Refining a nanobody against a DUF493 domain-containing protein

The target is a DUF493 domain-containing protein from Marinilabiliales: MASQEYDKLLEKLGENKHWPLLYMFKFIAPNEDGKVKQVVSLLPKNGQISYKHTKNLKFVSITCKVKMPSAQSIVDVSSEINKIKGIIAL

The starting nanobody, numbered sequentially along its chain: QVKLEESGGGSVQAGGSLRLSCAASGHPISGLYVGWFRQVPGKEREGVARIDSGDNRKWYADSVRDRFTISQDNAKNTVYLQMNSLKLEDTAIYYCTLLIFFDDSDDPEPLVWGQGTQVTVSS

Predicted structure:
Amino acid sequence: MASQEYDKLLEKLGENKHWPLLYMFKFIAPNEDGKVKQVVSLLPKNGQISYKHTKNLKFVSITCKVKMPSAQSIVDVSSEINKIKGIIAL
Amino acid sequence: QVKLEESGGGSVQAGGSLRLSCAASGHPISGLYVGWFRQVPGKEREGVARIDSGDNRKWYADSVRDRFTISQDNAKNTVYLQMNSLKLEDTAIYYCTLLIFFDDSDDPEPLVWGQGTQVTVSS
Repeated sequence: MASQEYDKLLEKLGENKHWPLLYMFKFIAPNEDGKVKQVVSLLPKNGQISYKHTKNLKFVSITCKVKMPSAQSIVDVSSEINKIKGIIAL
Repeated sequence: QVKLEESGGGSVQAGGSLRLSCAASGHPISGLYVGWFRQVPGKEREGVARIDSGDNRKWYADSVRDRFTISQDNAKNTVYLQMNSLKLEDTAIYYCTLLIFFDDSDDPEPLVWGQGTQVTVSS
């Protein structure tokens, strides 16, 4: 069951007529090996992943640039990652 | 997902006090910075105070130093702004936000904003 928040994302993405779309996923994760690895394991394997650390070293920003085949495929990835406790989606 | 809800705004005479609350849900605030910003109509949003929820380190804008106190209750996932000796120029919409300092910038980056709460100070 998609949440109300994902319905709005799906609507905005539906305005794009050209697919596949180069999409940028961005998440903030606690800097624990388990959390960052969990996020990365759910991201598309062909994505270009980059990391940025906070000054206090407590969090990592994870960016994944990847061509996505559909609006639903973006929502599916985002919804699975948001099940991980402590993750902030940007 | 994380959501922020401000409360405690209202009207008060100059010299009075108000206490604002910022309740976070969906994510613990522990380990993050929480900040208060304010916006006067016709002006840009300005930083008022922030707290590092991890080590309790605090920062205040010069215009509010010694009058405002930021504090936290991690058990309630809430940050407070105690505003004393209020002045007419403190009238604004007050917003709380989650802030993060990345290693490539000296300025904090706001991640999430609350809806804002109005503070009105009258003579």

Every structure and binding outcome here is a prediction from a modeled interface, not a measurement.

Q: What does p.Asp103Asn do in the binder's CDR3?

A: Predicted binding is unchanged, and the starting design remains the incumbent. Asn keeps the backbone hydrogen bond and packing that Asp had with target His53, but stops touching target Lys55. The negative charge seems dispensable, plausibly because the hydrogen bond uses main-chain atoms.

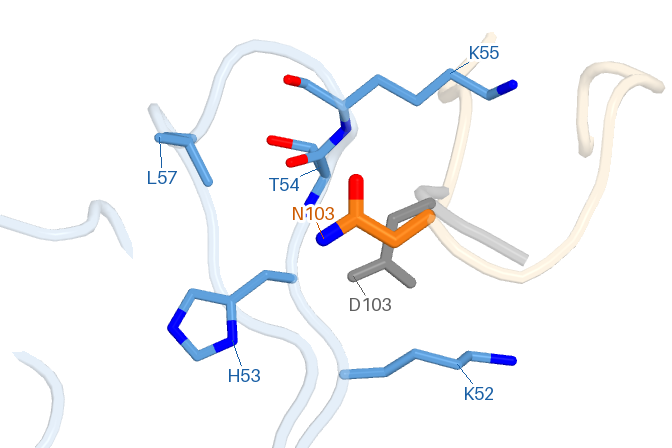
Binder p.Asp103Asn near target His53 and Lys55, with the old side chain gray, the new one orange and target residues blue. Here and below, any dashes link polar atoms that lie close in one sampled model; the discussion ignores those that don't recur across predictions.

Q: What about p.Phe102Ala + p.Ser105Trp + p.Asp106Tyr, all in CDR3?

A: The set is predicted to be severely damaging and is dropped. In the incumbent, Phe102 lies against target Ile28, Lys52, Thr54 and Ser61, while Ser105 hydrogen-bonds to target Lys55 and Asp106 forms a salt bridge with it. The variant cannot be placed reliably. Lost packing, added bulk or the missing charge could each contribute.

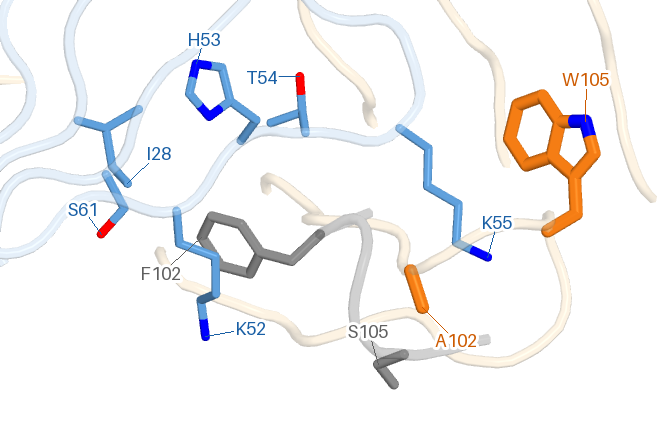
Binder p.Phe102Ala + p.Ser105Trp laid onto the earlier pose, near target Ile28, Lys52 and Lys55.

Q: How does p.Phe102Leu fare by itself?

A: It is predicted to be tolerated, so the incumbent stays. The smaller Leu still touches target Lys52 and Thr54 but not Ile28 or Ser61. Binder Asp103 and Asp106 lose their contacts with target Lys55, while binder Glu109 gains a salt bridge to target Lys26. These shifts may offset one another.

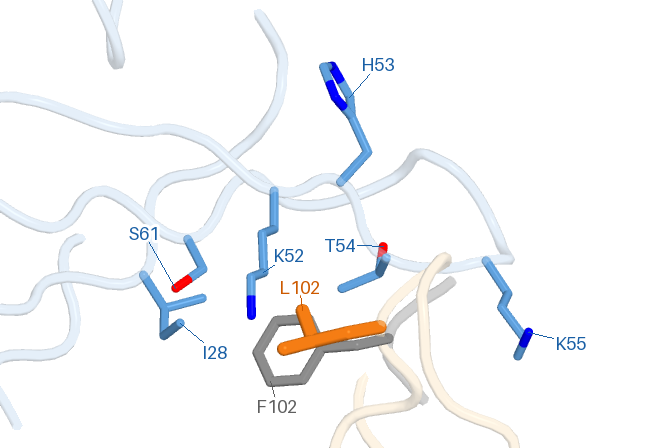
Binder p.Phe102Leu near target Ile28, Lys52, Thr54 and Ser61.

Q: Further along CDR3, what follows from p.Leu111Lys?

A: This is expected to hurt, and Leu stays. Binder Leu111 rests against Leu90, the target's last residue, and the Lys variant has no dependable pose. A charged side chain is probably a poor substitute in this hydrophobic pairing.

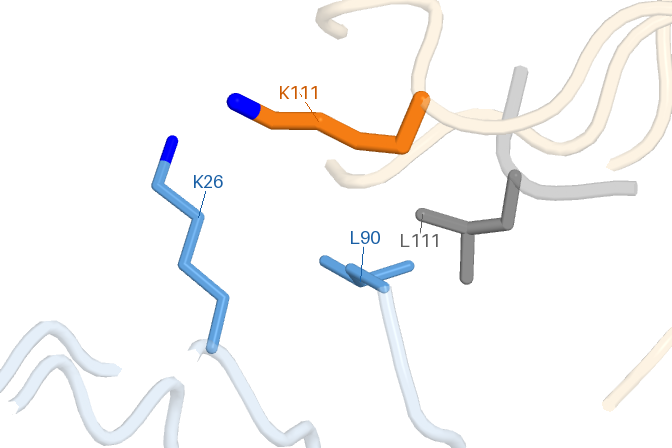
Binder p.Leu111Lys near target Lys26 and Leu90.

Q: How does p.Gly31Asp + p.Leu32Trp + p.Asp106Tyr, spanning CDR1 and CDR3, compare?

A: Predicted binding is reduced, and none is kept. In the incumbent, Gly31 only grazes target Asn56, Lys58 and Phe59, Leu32 leans on Phe59, and Asp106 pairs with target Lys55. The variant's placement is uncertain, so crowding in CDR1 and loss of the salt bridge are both possible causes.

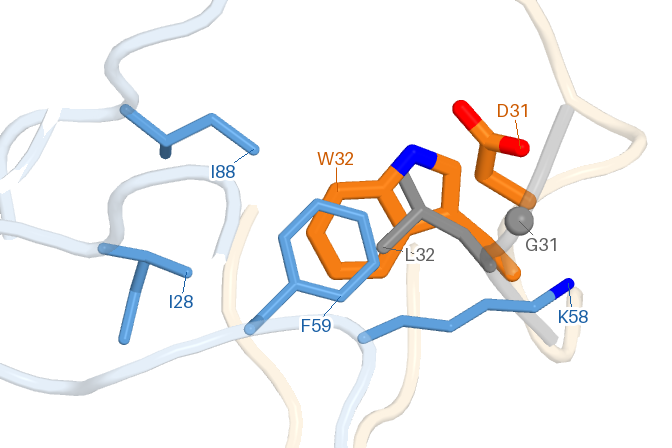
Binder p.Leu32Trp + p.Gly31Asp near target Lys58, Phe59 and Ile88.

Q: What happens with p.Leu32Ser + p.Phe101Tyr + p.Phe102Asn?

A: Predicted binding is sharply reduced, and the incumbent stands. Binder Leu32 and Phe102 supplied hydrophobic packing, while Phe101 lay against target Lys55 and hydrogen-bonded to its backbone. No trustworthy pose emerges. Making positions 32 and 102 small and polar is a plausible cause, though this round isolates nothing.

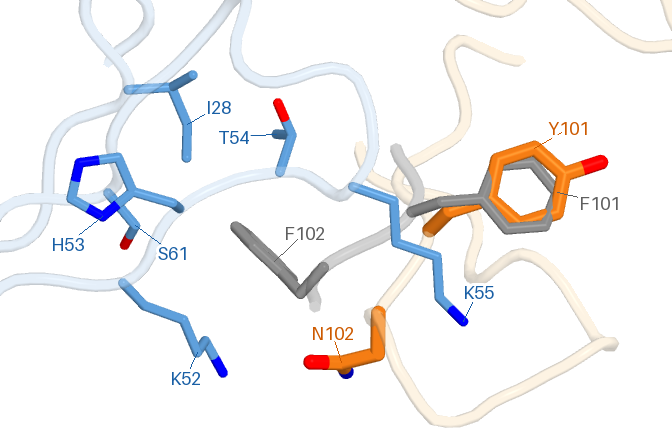
Binder p.Phe102Asn + p.Phe101Tyr laid onto the earlier pose, near target Lys52, Thr54 and Lys55.

Q: And p.Leu32Glu alone, in CDR1?

A: It is expected to hurt badly and is discarded. Binder Leu32 covered part of target Phe59, and with Glu the binding pose is unresolved. Burying a carboxylate against an aromatic ring would be costly, which suggests that this position needs a hydrophobic side chain.

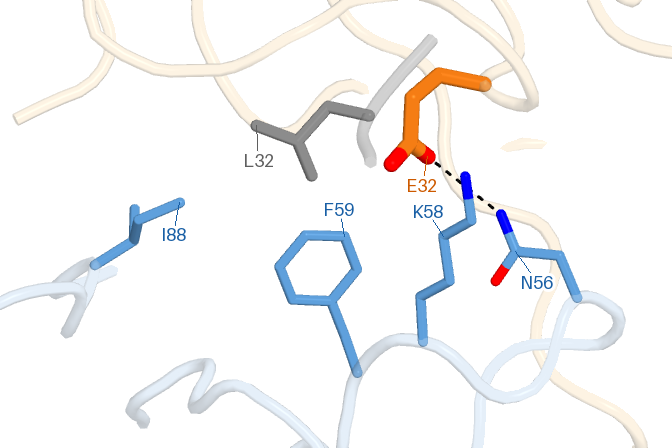
Binder p.Leu32Glu near target Phe59 and Ile88.

Q: Where does p.Gly31Arg + p.Tyr33Trp + p.Ser105Asp lead?

A: The combination is predicted to be damaging and is set aside. In the incumbent's CDR1, Gly31 merely brushes the target and Tyr33 makes no consistent contact, while Ser105 in CDR3 hydrogen-bonds to target Lys55. Arg might crowd or repel target Lys58, but without a reliable pose the cause stays open.

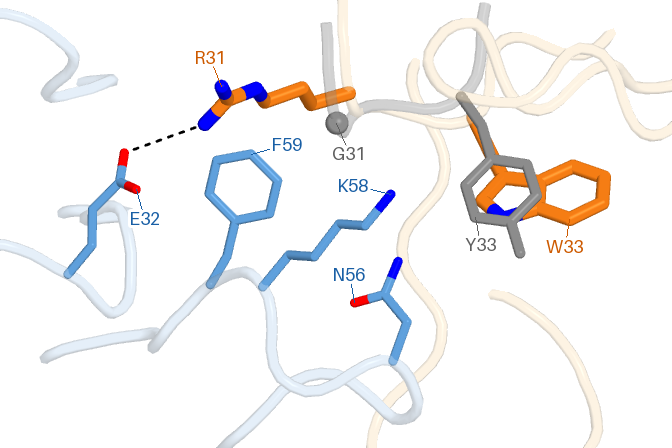
Binder p.Gly31Arg + p.Tyr33Trp near target Asn56, Lys58 and Phe59.

Q: What comes of p.Leu32Phe + p.Phe101Tyr + p.Asp103Glu?

A: Predicted binding is improved, and all three enter the new incumbent. Binder Phe32 reaches target Ile88 as well as Phe59, extending the hydrophobic contact. Tyr101 holds target Lys55 as Phe did. The longer Glu103 no longer touches Lys55, but keeps its contacts with target His53 and adds a hydrogen bond to that residue's backbone.

Elsewhere, binder Gln1 settles against target Ala89, binder Val2 meets target Ile88, and the backbone of binder Gly31 hydrogen-bonds to target Asn56. The fit appears closer overall, but no single mutation can claim the credit.

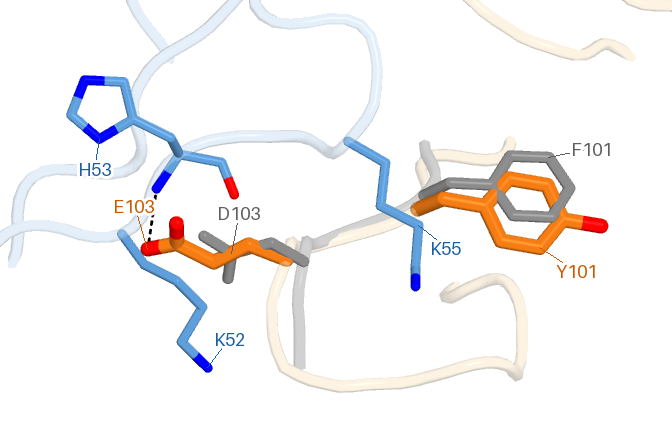
Binder p.Asp103Glu + p.Phe101Tyr near target Lys52, His53 and Lys55.

Q: On this incumbent, what does p.Phe102Val do?

A: It is predicted to be tolerated, and Phe is retained. Of the ring's partners, Val reaches only target Lys52. Binder Ile100 loses target Phe59, and binder Asp104 loses its salt bridge to Lys52. Meanwhile binder Glu109 pairs with target Lys26 and binder Leu111 meets target Ile28, so the loop seems to compensate.

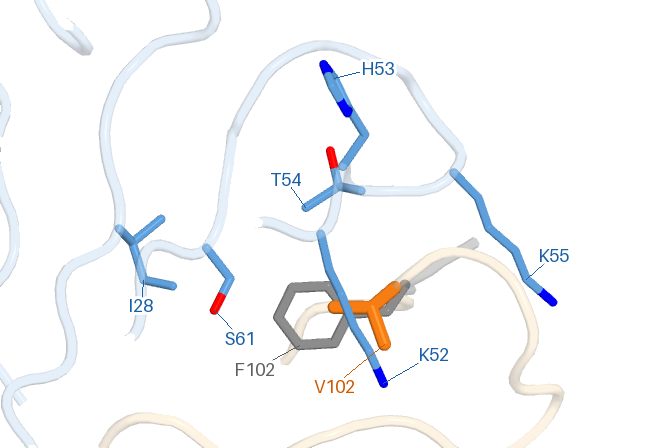
Binder p.Phe102Val near target Ile28, Lys52, Thr54 and Ser61.

Q: In CDR2, what is the effect of p.Gly54Asp?

A: This is predicted to be advantageous and joins the incumbent. Binder Gly54 had no lasting contact with the target, whereas Asp forms a salt bridge with Lys58 on a target loop. The gain likely comes from giving that positive charge a partner.

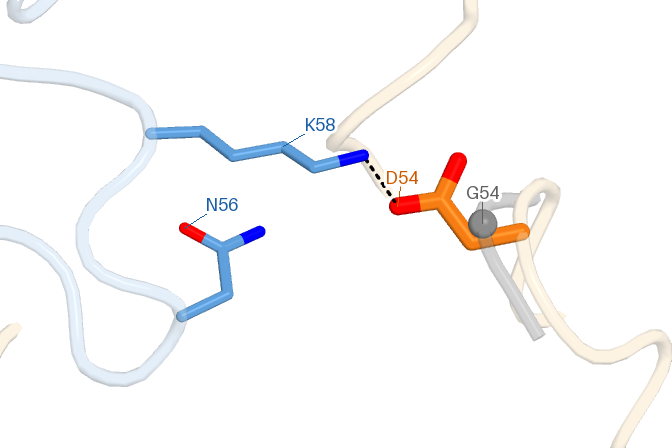
Binder p.Gly54Asp near target Asn56 and Lys58.

Q: What does p.Gly31Asp do on its own in CDR1?

A: Predicted binding is reduced, so Gly stays. Asp touches target Phe59, but the backbone hydrogen bond that Gly made to target Asn56 disappears, as does the one from binder His27 to the backbone of target Gly86. A side chain here may push CDR1 out of position.

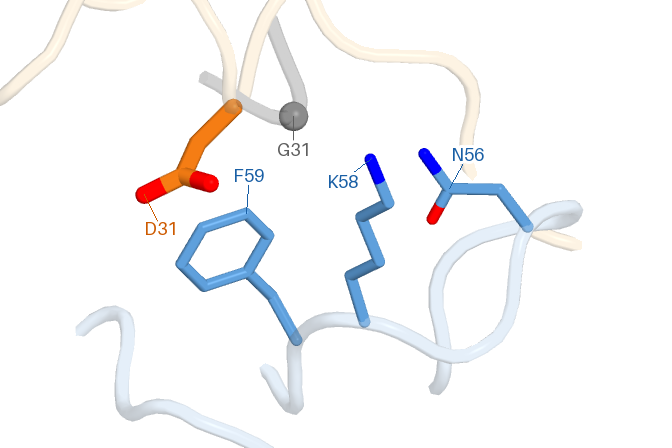
Binder p.Gly31Asp near target Asn56, Lys58 and Phe59.

Q: Back in CDR2, how does p.Asp54Ser compare?

A: It is expected to hurt, and the incumbent keeps Asp. The salt bridge to target Lys58 gives way to a glancing contact. Short, neutral Ser, like Gly before it, offers the lysine no countercharge, which supports an electrostatic role for this position.

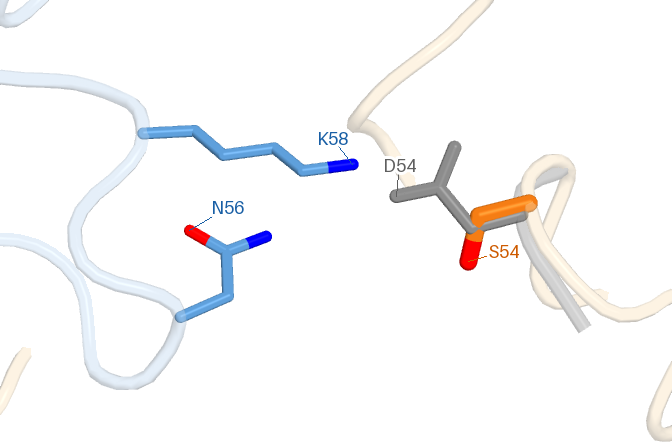
Binder p.Asp54Ser near target Asn56 and Lys58.

Q: What about p.Gly31Gln?

A: The mutation is predicted to be damaging and is not kept. Gln, like Asp, trades the hydrogen bond to target Asn56 for contact with target Phe59. Binder His27 shifts its hydrogen bond from the backbone of target Gly86 to that of Ile87. Since Gln is neutral, size or backbone geometry is a likelier problem than charge.

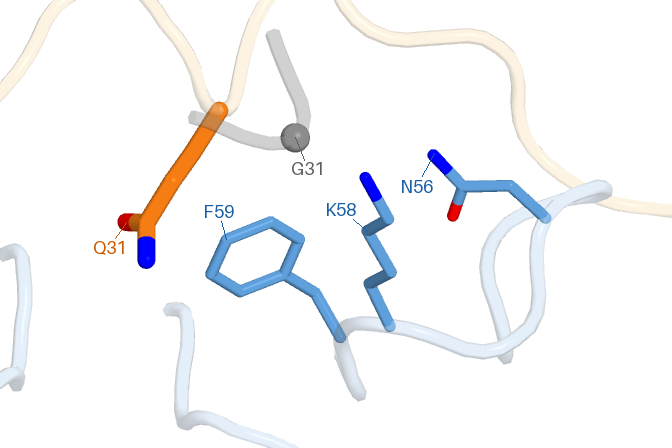
Binder p.Gly31Gln near target Asn56, Lys58 and Phe59.

Q: In CDR3, how does p.Phe102Met fare?

A: Predicted binding is unchanged, and Phe remains. Flexible Met keeps target Lys52 and Thr54 while giving up Ile28 and Ser61. Together with Leu and Val, it suggests that a hydrophobic side chain against Lys52 is enough, with no need for a ring.

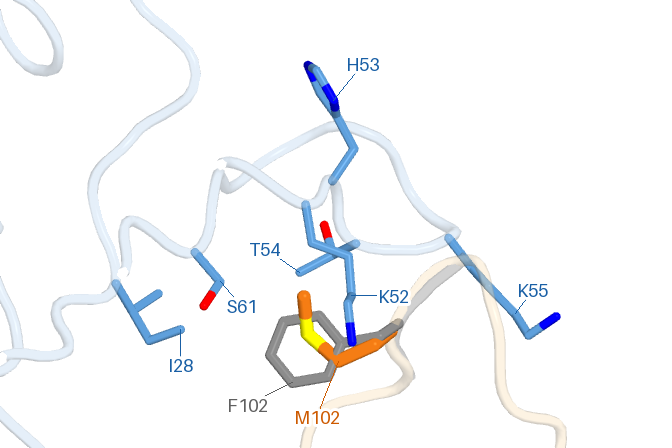
Binder p.Phe102Met near target Ile28, Lys52, Thr54 and Ser61.

Q: What follows from p.Phe32Leu + p.Asp54His + p.Val112Phe, one in each CDR?

A: The set is expected to hurt and is dropped. Binder Leu32 keeps target Phe59 but loses Ile88, and His54 rests against target Lys58 without a salt bridge. Phe112 packs against Ile88, which Val only skimmed, while binder Ile100 loses Phe59. The added packing apparently fails to cover the losses, whose individual costs cannot be separated here.

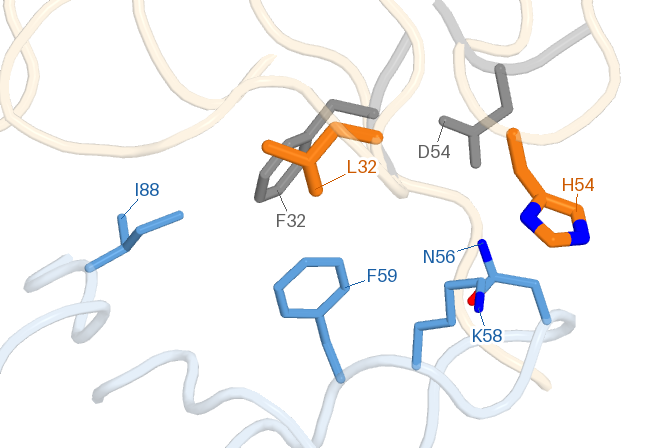
Binder p.Phe32Leu + p.Asp54His near target Lys58, Phe59 and Ile88.

Q: What does p.Ile100Leu do in CDR3?

A: Predicted binding is improved, and this variant becomes the incumbent. Leu touches target Thr54 and Phe59 just as Ile did, so its own contacts do not explain the gain. However, binder Glu109 now forms salt bridges with target Lys26 and Lys52. The different branching of Leu may let the loop settle so that Glu109 reaches both.

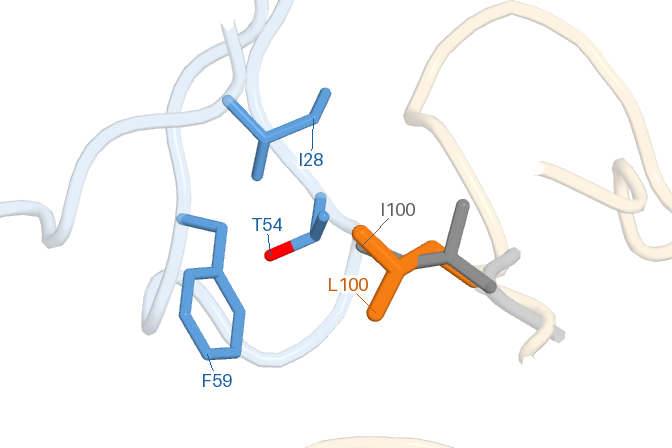
Binder p.Ile100Leu near target Ile28, Thr54 and Phe59.

The best design overall carries p.Leu32Phe + p.Gly54Asp + p.Ile100Leu + p.Phe101Tyr + p.Asp103Glu. Its predicted binding is greatly improved over the start, although the modeled interface is only moderately certain.

Its sequence is: QVKLEESGGGSVQAGGSLRLSCAASGHPISGFYVGWFRQVPGKEREGVARIDSDDNRKWYADSVRDRFTISQDNAKNTVYLQMNSLKLEDTAIYYCTLLLYFEDSDDPEPLVWGQGTQVTVSS

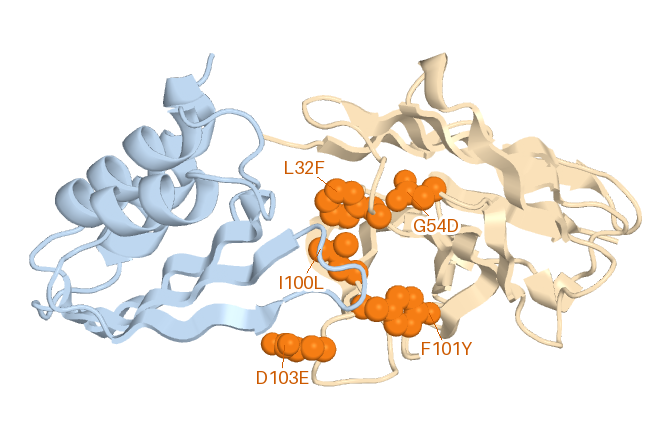
The whole final complex, with the target pale blue, the binder pale orange and side chains that differ from the start as orange spheres.

What, then, does this target want from a binder? The predictions favor hydrophobic cover for target Phe59, Ile88 and Thr54, supplied by binder Phe32 and Leu100, and for target Ile28 and Leu90, supplied by binder Leu111. Binder position 102, against target Lys52, accepts Phe, Leu, Val or Met.

They also favor acidic partners for the target's lysines. Binder Asp54 with target Lys58 is the best-supported pair. In the final model, binder Asp104 also meets target Lys52, Asp106 meets Lys55, and Glu109 meets Lys26 and Lys52. Backbone hydrogen bonds from binder Tyr101 and Glu103 hold CDR3 along target Lys55 and His53, while binder Gly31 and His27 tie CDR1 to target Asn56 and Gly86.

The predictions argue against Glu at binder position 32, Lys at 111, replacing Gly31 with a larger residue, and removing the charge at 54. Small or polar residues at 102 are suspect too, though they appear only alongside other mutations.